A leucine in a loop of bacterial small ribosomal subunit protein bS18 marks this site, offering a hydrophobic foothold on an otherwise arginine-rich target. The binder is a nanobody, numbered sequentially rather than by an antibody scheme.

Target: MPVQRKRRIKLCPLCADGVREVDYKDVNRLRRFTSDRGKILPRRVTGVCAFHQRSLSRAIKRAREMALLPYVMQ

Starting nanobody: QVKLEESGGGLVQAGGSLRLSCAASGRTSSINMMGWFRQTPGKERELVAAITIAIGYTHYADSVKGRFTISRDNAKSTVYLQMNSLKPEDTAVYYCAASDYETDETYWGPGTQVTVSS

Here is the predicted structure of the unmutated complex.
């Protein structure tokens, strides 16, 4: 029997927008989830679910590698 | 656990306004996000508005943008939904929801009826 995925009712803003994988080129979206110093904001602060936190972290890392976002300043 | 209580629902004419409140009580220290969903008979609950408790980041359904405003009062563990320019299509049961970032649980209120007459 195949695993069925049903629509989940979540407060996560990325779930609410219907996002699966966060696009690293969407710099304005990525900035909403980083601090003024460029750190990835924790889920406690942003309300992002665990699935989307992993996707967001991957997208931010790639955006930094592509010079679309700055690296964290200490 | 966490208990949510909604208030402020009722009957209003189209074009009118209502303000919903949702007070959270119990173990609220790990609640990081609260919001409102609505449901009409025969349909699934849909997100209306949400706000992050710590930084006040908001999200709205497209159908309510510009008409509804979510806000929070962290001292009272309460969120508000100001609903302006109400339409008959906004008629639904409105549910408060709260997200716990430690357990990944979502808590729900019992719901409050909003009826918008034409």
């Amino acid at each position: 029997m195949p695993v069925q995925r049903k629509r989940r009712i979540k407060l996560c803003p990325l779930c609410a927008d219907g996002v699966r994988e966060v696009d690293y080129k969407d710099v304005n979206r990525l900035r909403r989830f980083t601090s003024d110093r460029g750190k990835i904001l924790p889920r406690r602060v942003t309300g992002v679910c665990a699935f989307h936190q992993r996707s967001l972290s991957r997208a931010i890392k790639r955006a930094r590698e592509m010079a679309l976002l700055p690296y964290v300043m200490q | 656990q966490v208990k949510l209580e909604e208030s402020g629902g009722g009957l209003v004419q189209a074009g009118g306004s209502l303000r919903l409140s949702c007070a959270a009580s119990g173990r609220t220290s790990s609640i990081n996000m609260m919001g409102w969903f609505r449901q009409t008979p025969g349909k699934e609950r849909e997100l209306v508005a949400a706000i992050t408790i710590a930084i006040g980041y908001t999200h709205y359904a497209d159908s309510v943008k510009g008409r509804f405003t979510i806000s929070r009062d962290n001292a009272k563990s309460t969120v508000y939904l100001q609903m302006n320019s109400l339409k008959p299509e906004d008629t639904a049961v409105y549910y408060c929801a709260a997200s716990d970032y430690e357990t990944d649980e979502t808590y729900w209120g019992p719901g409050t009826q909003v009826t918008v007459s034409s």

Every structure here is predicted, and every outcome is computed from those models rather than measured. Initially, the binder's Met33 and Phe37 cover that leucine, the target's Leu11, while its Asn32 and Tyr101 lean on the target's Arg44. Each candidate is compared with the parent, the best design so far.

Problem: What does Y57F+T58R do in CDR2?

Solution: The pair is predicted to be tolerated, and the parent stays. Phe57 keeps tyrosine's contacts with the target's Pro13 and Arg32 and adds Phe33, so the hydroxyl seems dispensable. Arg58 finds no steady partner.

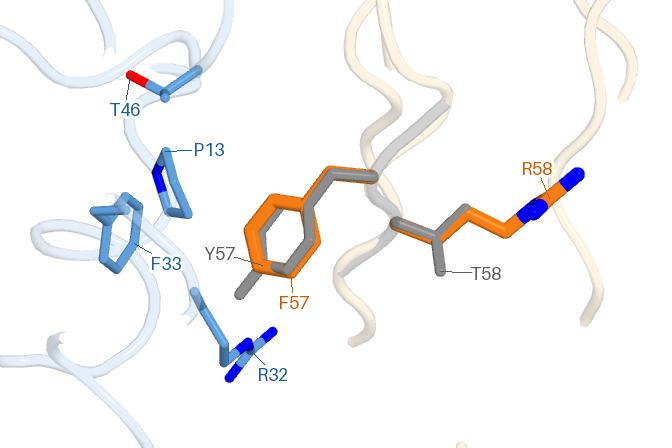
Y57F+T58R near the target's Pro13, Arg32 and Phe33, with old side chains gray, new ones orange and target residues blue. The close-ups each come from a single predicted structure, whose polar contacts are dashed; the text goes by what most predictions agree on, which may be fewer bonds.

Problem: How does A97D+Y101F in CDR3 fare?

Solution: It is predicted to be severely damaging, with no reliable binding arrangement. In the parent, Ala97 grazes the target's Leu11 and Tyr101 rests against its Arg44. A charge beside leucine may be costlier than a missing hydroxyl, but neither mutation is tested alone.

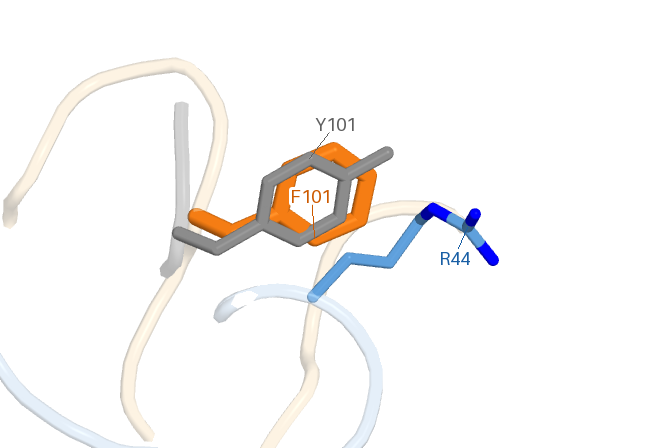
Y101F laid onto the parent's pose beside the target's Arg44.

Problem: What follows from M34V+S99R, in CDR1 and CDR3?

Solution: Computed binding goes down. Val34 loses methionine's faint touch on the target's Leu11. Arg99 presses against that leucine more than serine does, but brings positive charge near the target's Arg43, where repulsion may outweigh the gain.

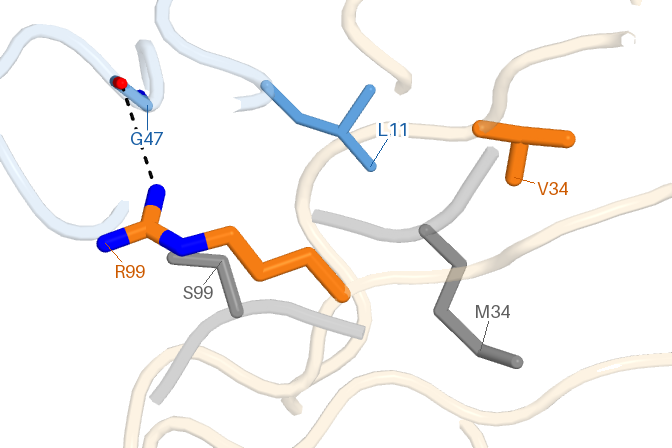
M34V+S99R near the target's Leu11 and Gly47.

Problem: How does CDR2 respond to A54I+Y57M?

Solution: The pair is expected to enhance affinity and becomes the parent. Ala54 only brushes the target's Val45, whereas the larger Ile54 reaches Arg44, plausibly covering its hydrocarbon stem. Met57 keeps the target's Arg32 and trades Pro13 for Phe33. The credit cannot be divided.

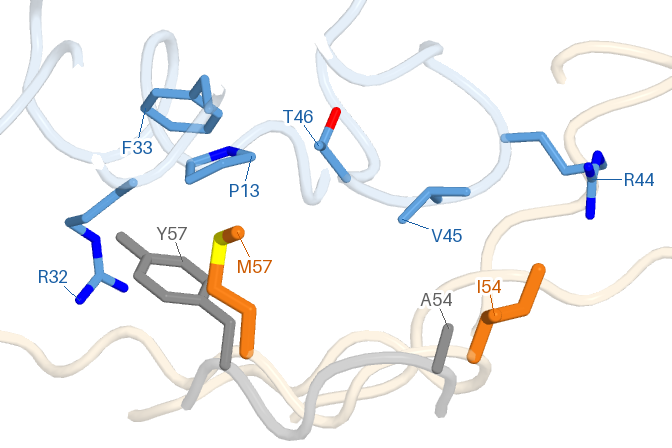
A54I+Y57M among the target's Pro13, Arg32, Phe33, Arg44 and Val45.

Problem: What happens with N32S in CDR1?

Solution: This candidate is predicted to bind more tightly and is carried forward. Asn32 hydrogen-bonds to the target's backbone at Arg43 and Arg44, while Ser32 simply nestles against Arg44. The smaller side chain may let CDR3 settle, since the backbones of the binder's Tyr101 and Asp104 now bond to the target's Arg43 and Lys10, respectively.

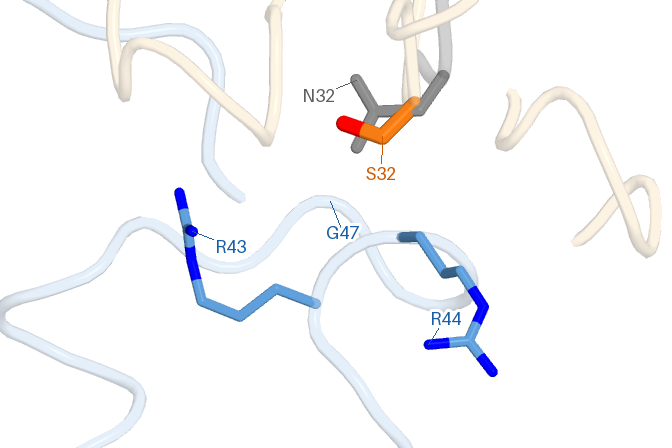
N32S beside the target's Arg43, Arg44 and Gly47.

Problem: What about S99T+D100Y in CDR3?

Solution: Computed binding goes down sharply. Thr99 has less contact with the target's Leu11 than serine, and Tyr100 finds no partner where aspartate skims the target's Arg43. The binder's Asp104 also loses its backbone bond to the target's Lys10, suggesting a disturbed loop.

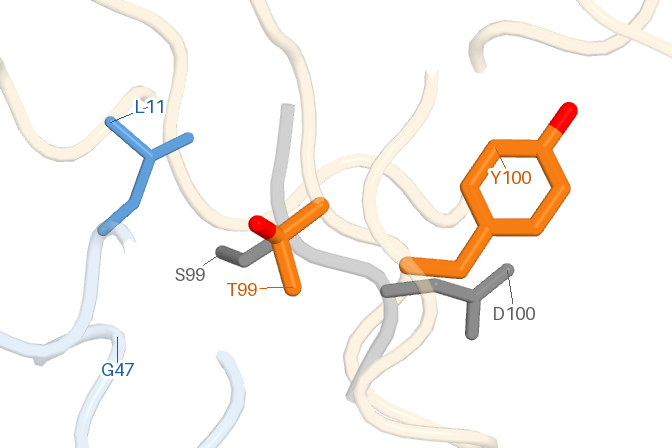
S99T+D100Y near the target's Leu11 and Gly47.

Problem: How does T52K+Y101W, spanning CDR2 and CDR3, compare?

Solution: It is expected to reduce affinity. Lys52 meets the target's Thr46 as threonine does, but adds charge facing a basic protein. Trp101 keeps the backbone bond to the target's Arg43 and the contact with Arg44, yet no longer lies against Arg43, perhaps because its larger ring fits poorly.

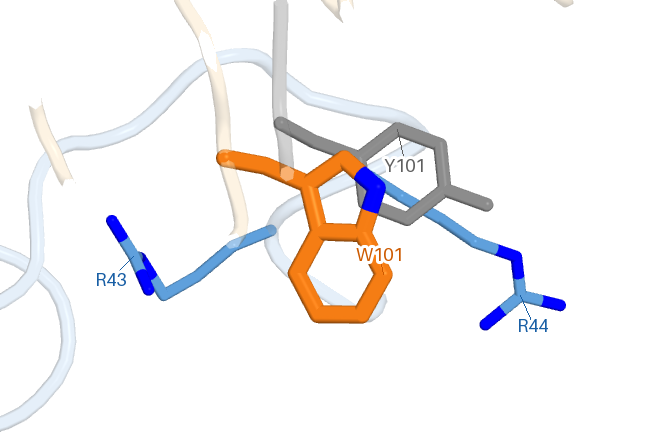
Y101W beside the target's Arg43 and Arg44.

Problem: What does M57F+Y101K do to these same loops?

Solution: The candidate is predicted to bind far more weakly. Phe57 touches the target's Arg32 more fully than methionine. Lys101, however, abandons tyrosine's hold on the target's Arg43 and Arg44 for Gly47, with its charge still near Arg43. Repulsion is a plausible cause.

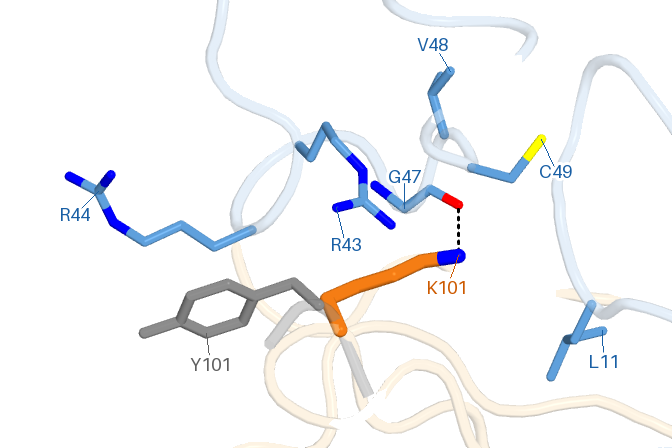
Y101K near the target's Arg43, Arg44 and Gly47.

Problem: What comes of M57L in CDR2 with D104E in CDR3?

Solution: Together they are predicted to be strongly damaging. Leu57, like methionine, scarcely reaches the target's Arg32. Asp104 forms salt bridges with the target's Lys10 and Arg43 and bonds to the backbone of its Ala50. Glu104 keeps the latter two links but loses Lys10, suggesting that length matters as well as charge.

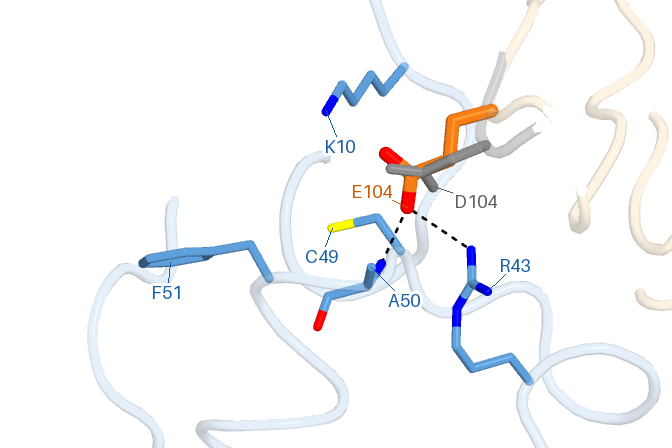
D104E among the target's Lys10, Arg43 and Ala50.

Problem: How does CDR1 take M33K+M34W?

Solution: Computed binding drops steeply, and the complex cannot be modelled with confidence. The parent's Met33 covers the target's Leu11, Pro13 and Gly47, a nonpolar patch probably unsuited to lysine. Position 34 is marginal to the interface, but tryptophan could crowd the nanobody's core.

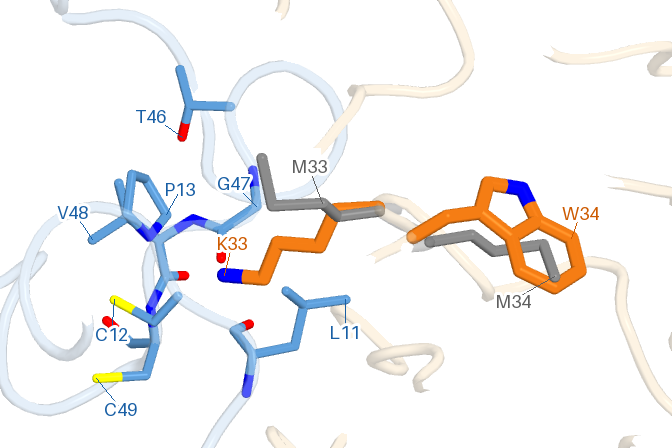
M33K+M34W laid onto the parent's pose near the target's Leu11, Pro13 and Gly47.

Problem: What is the effect of T52A+Y101R in CDR2 and CDR3?

Solution: It is expected to reduce affinity greatly. Ala52 preserves the contact with the target's Thr46. Arg101 still meets the target's Arg44 but loses tyrosine's grip on Arg43, and the binder's Ser32 and Ile54 let go of Arg44. Another cation seems poorly suited to these arginines.

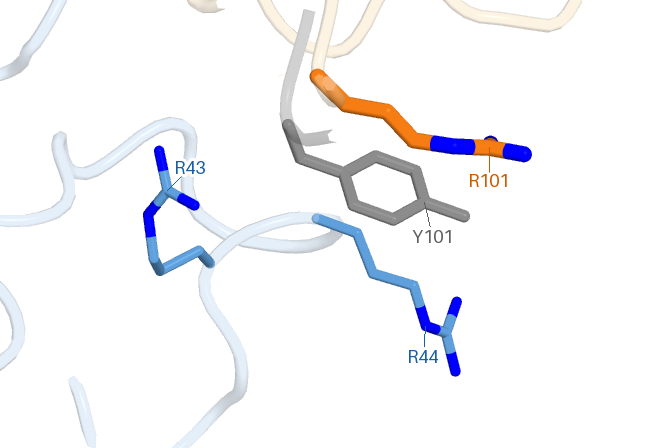
Y101R beside the target's Arg43 and Arg44.

Problem: What does M34L+G35D bring to CDR1?

Solution: The pair is predicted to be highly damaging, and no dependable pose emerges. Both original residues lightly touch the target's Leu11. Replacing glycine with aspartate may force bulk and charge into a tight, oily space, though Leu34 could contribute.

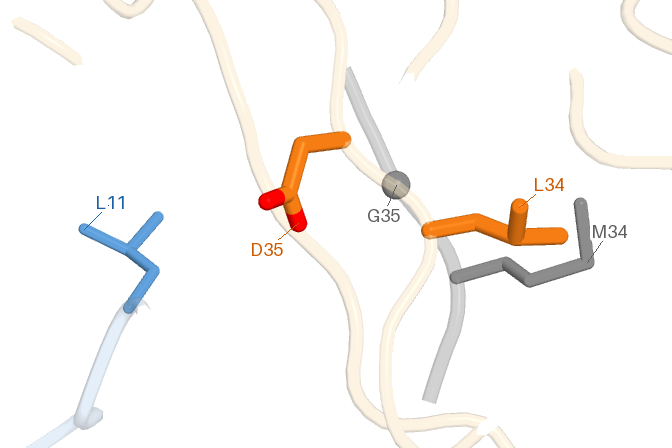
M34L+G35D near the target's Leu11.

Problem: How does D104E+T106S play out in CDR3?

Solution: This candidate is predicted to bind much more weakly, and its pose shifts. Glu104 forms none of aspartate's salt bridges. Thr106 rests on the target's Leu11 and bonds to its backbone, whereas Ser106 does so at the target's Ile9. These conservative swaps apparently put the loop out of register.

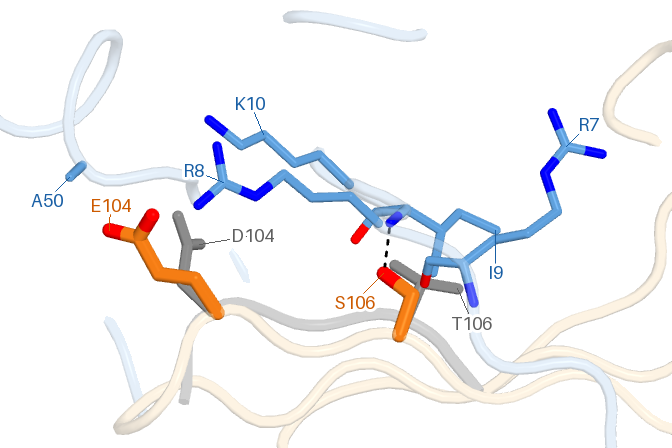
D104E+T106S near the target's Ile9, Lys10 and Ala50, with the parent laid onto the new pose.

Problem: Where does T52S+S99Q, in CDR2 and CDR3, lead?

Solution: Computed binding goes down substantially. Ser52 still meets the target's Thr46 and Gln99 its Leu11, so the direct contacts explain little. Losses appear elsewhere, including the binder's Met33 against the target's Pro13 and the binder's Tyr101 against the target's Arg43.

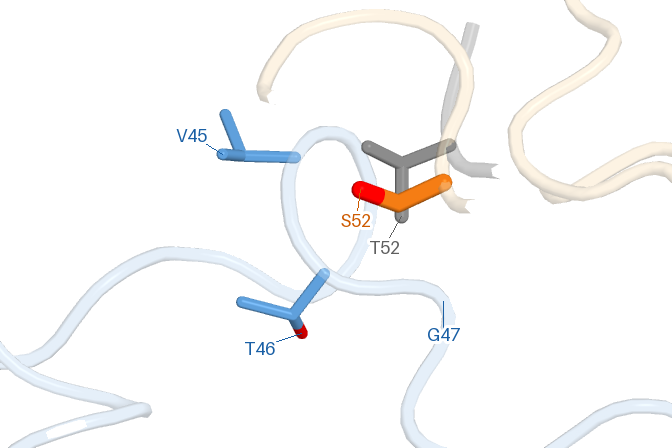
T52S near the target's Val45, Thr46 and Gly47.

Problem: What results from M33I+A50Y in CDR1 and CDR2?

Solution: The pair is predicted to be advantageous and becomes the parent. Ile33 retains methionine's contacts with the target's Leu11, Pro13 and Gly47. The binder's Ala50 hardly reaches Leu11, whereas Tyr50 covers Leu11 and Pro13 and hydrogen-bonds to the target's Arg32. The ring may fill a gap, although its contribution is not isolated.

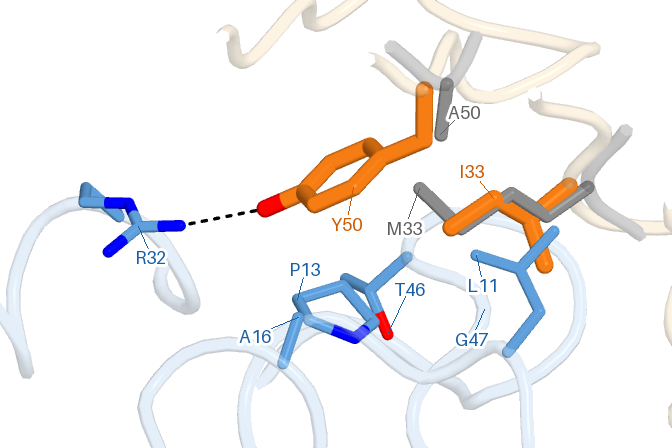
M33I+A50Y among the target's Leu11, Pro13, Arg32 and Gly47.

Problem: How does Y101L+D104T in CDR3 turn out?

Solution: It is expected to reduce affinity. Leu101 still lies against the target's Arg43 and Arg44 but lacks the backbone bond to Arg43. Uncharged Thr104 gives up aspartate's salt bridges and hydrogen bonds, which probably loosens the loop.

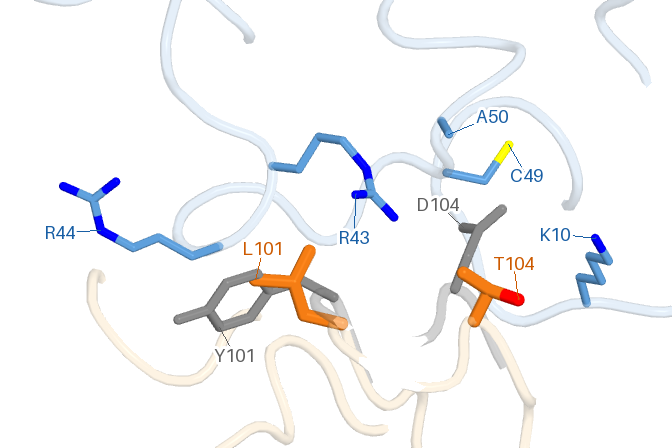
Y101L+D104T near the target's Lys10, Arg43, Arg44 and Ala50.

The best design overall carries N32S+M33I+A50Y+A54I+Y57M. It has a confidently modelled interface and is predicted to bind far more tightly than the start.

Final nanobody: QVKLEESGGGLVQAGGSLRLSCAASGRTSSISIMGWFRQTPGKERELVAYITIIIGMTHYADSVKGRFTISRDNAKSTVYLQMNSLKPEDTAVYYCAASDYETDETYWGPGTQVTVSS

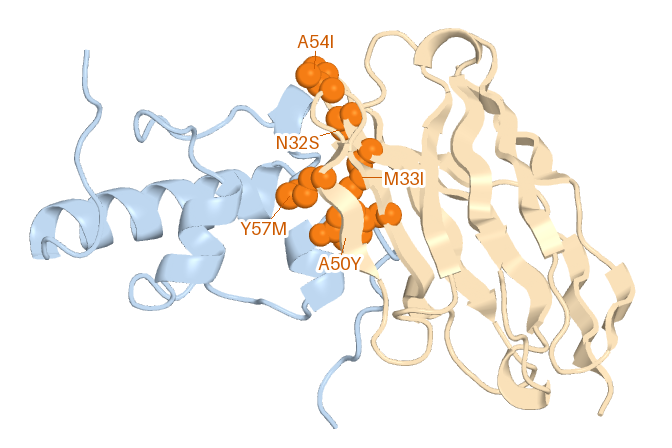
The whole final complex, with the target pale blue, the binder pale orange and side chains that differ from the start as orange spheres.

The predictions favor nonpolar cover for the target's Ile9, Leu11 and Pro13, supplied by the binder's Ile33, Phe37, Tyr50 and Trp108, with the Tyr50 hydroxyl reaching the target's Arg32. Around the target's Arg43 and Arg44, they favor uncharged binder side chains: small Ser32, hydrophobic Ile54 and aromatic Tyr101. In CDR3, short Asp104 pairs with the target's Lys10 and Arg43, while Ser99 and Thr106 bond to the backbone of its Leu11.

Since most mutations come in pairs, the cautions are inferences. The models argue against charge beside the target's Leu11, positive side chains at binder positions 99 and 101, and lengthening or neutralizing the binder's Asp104.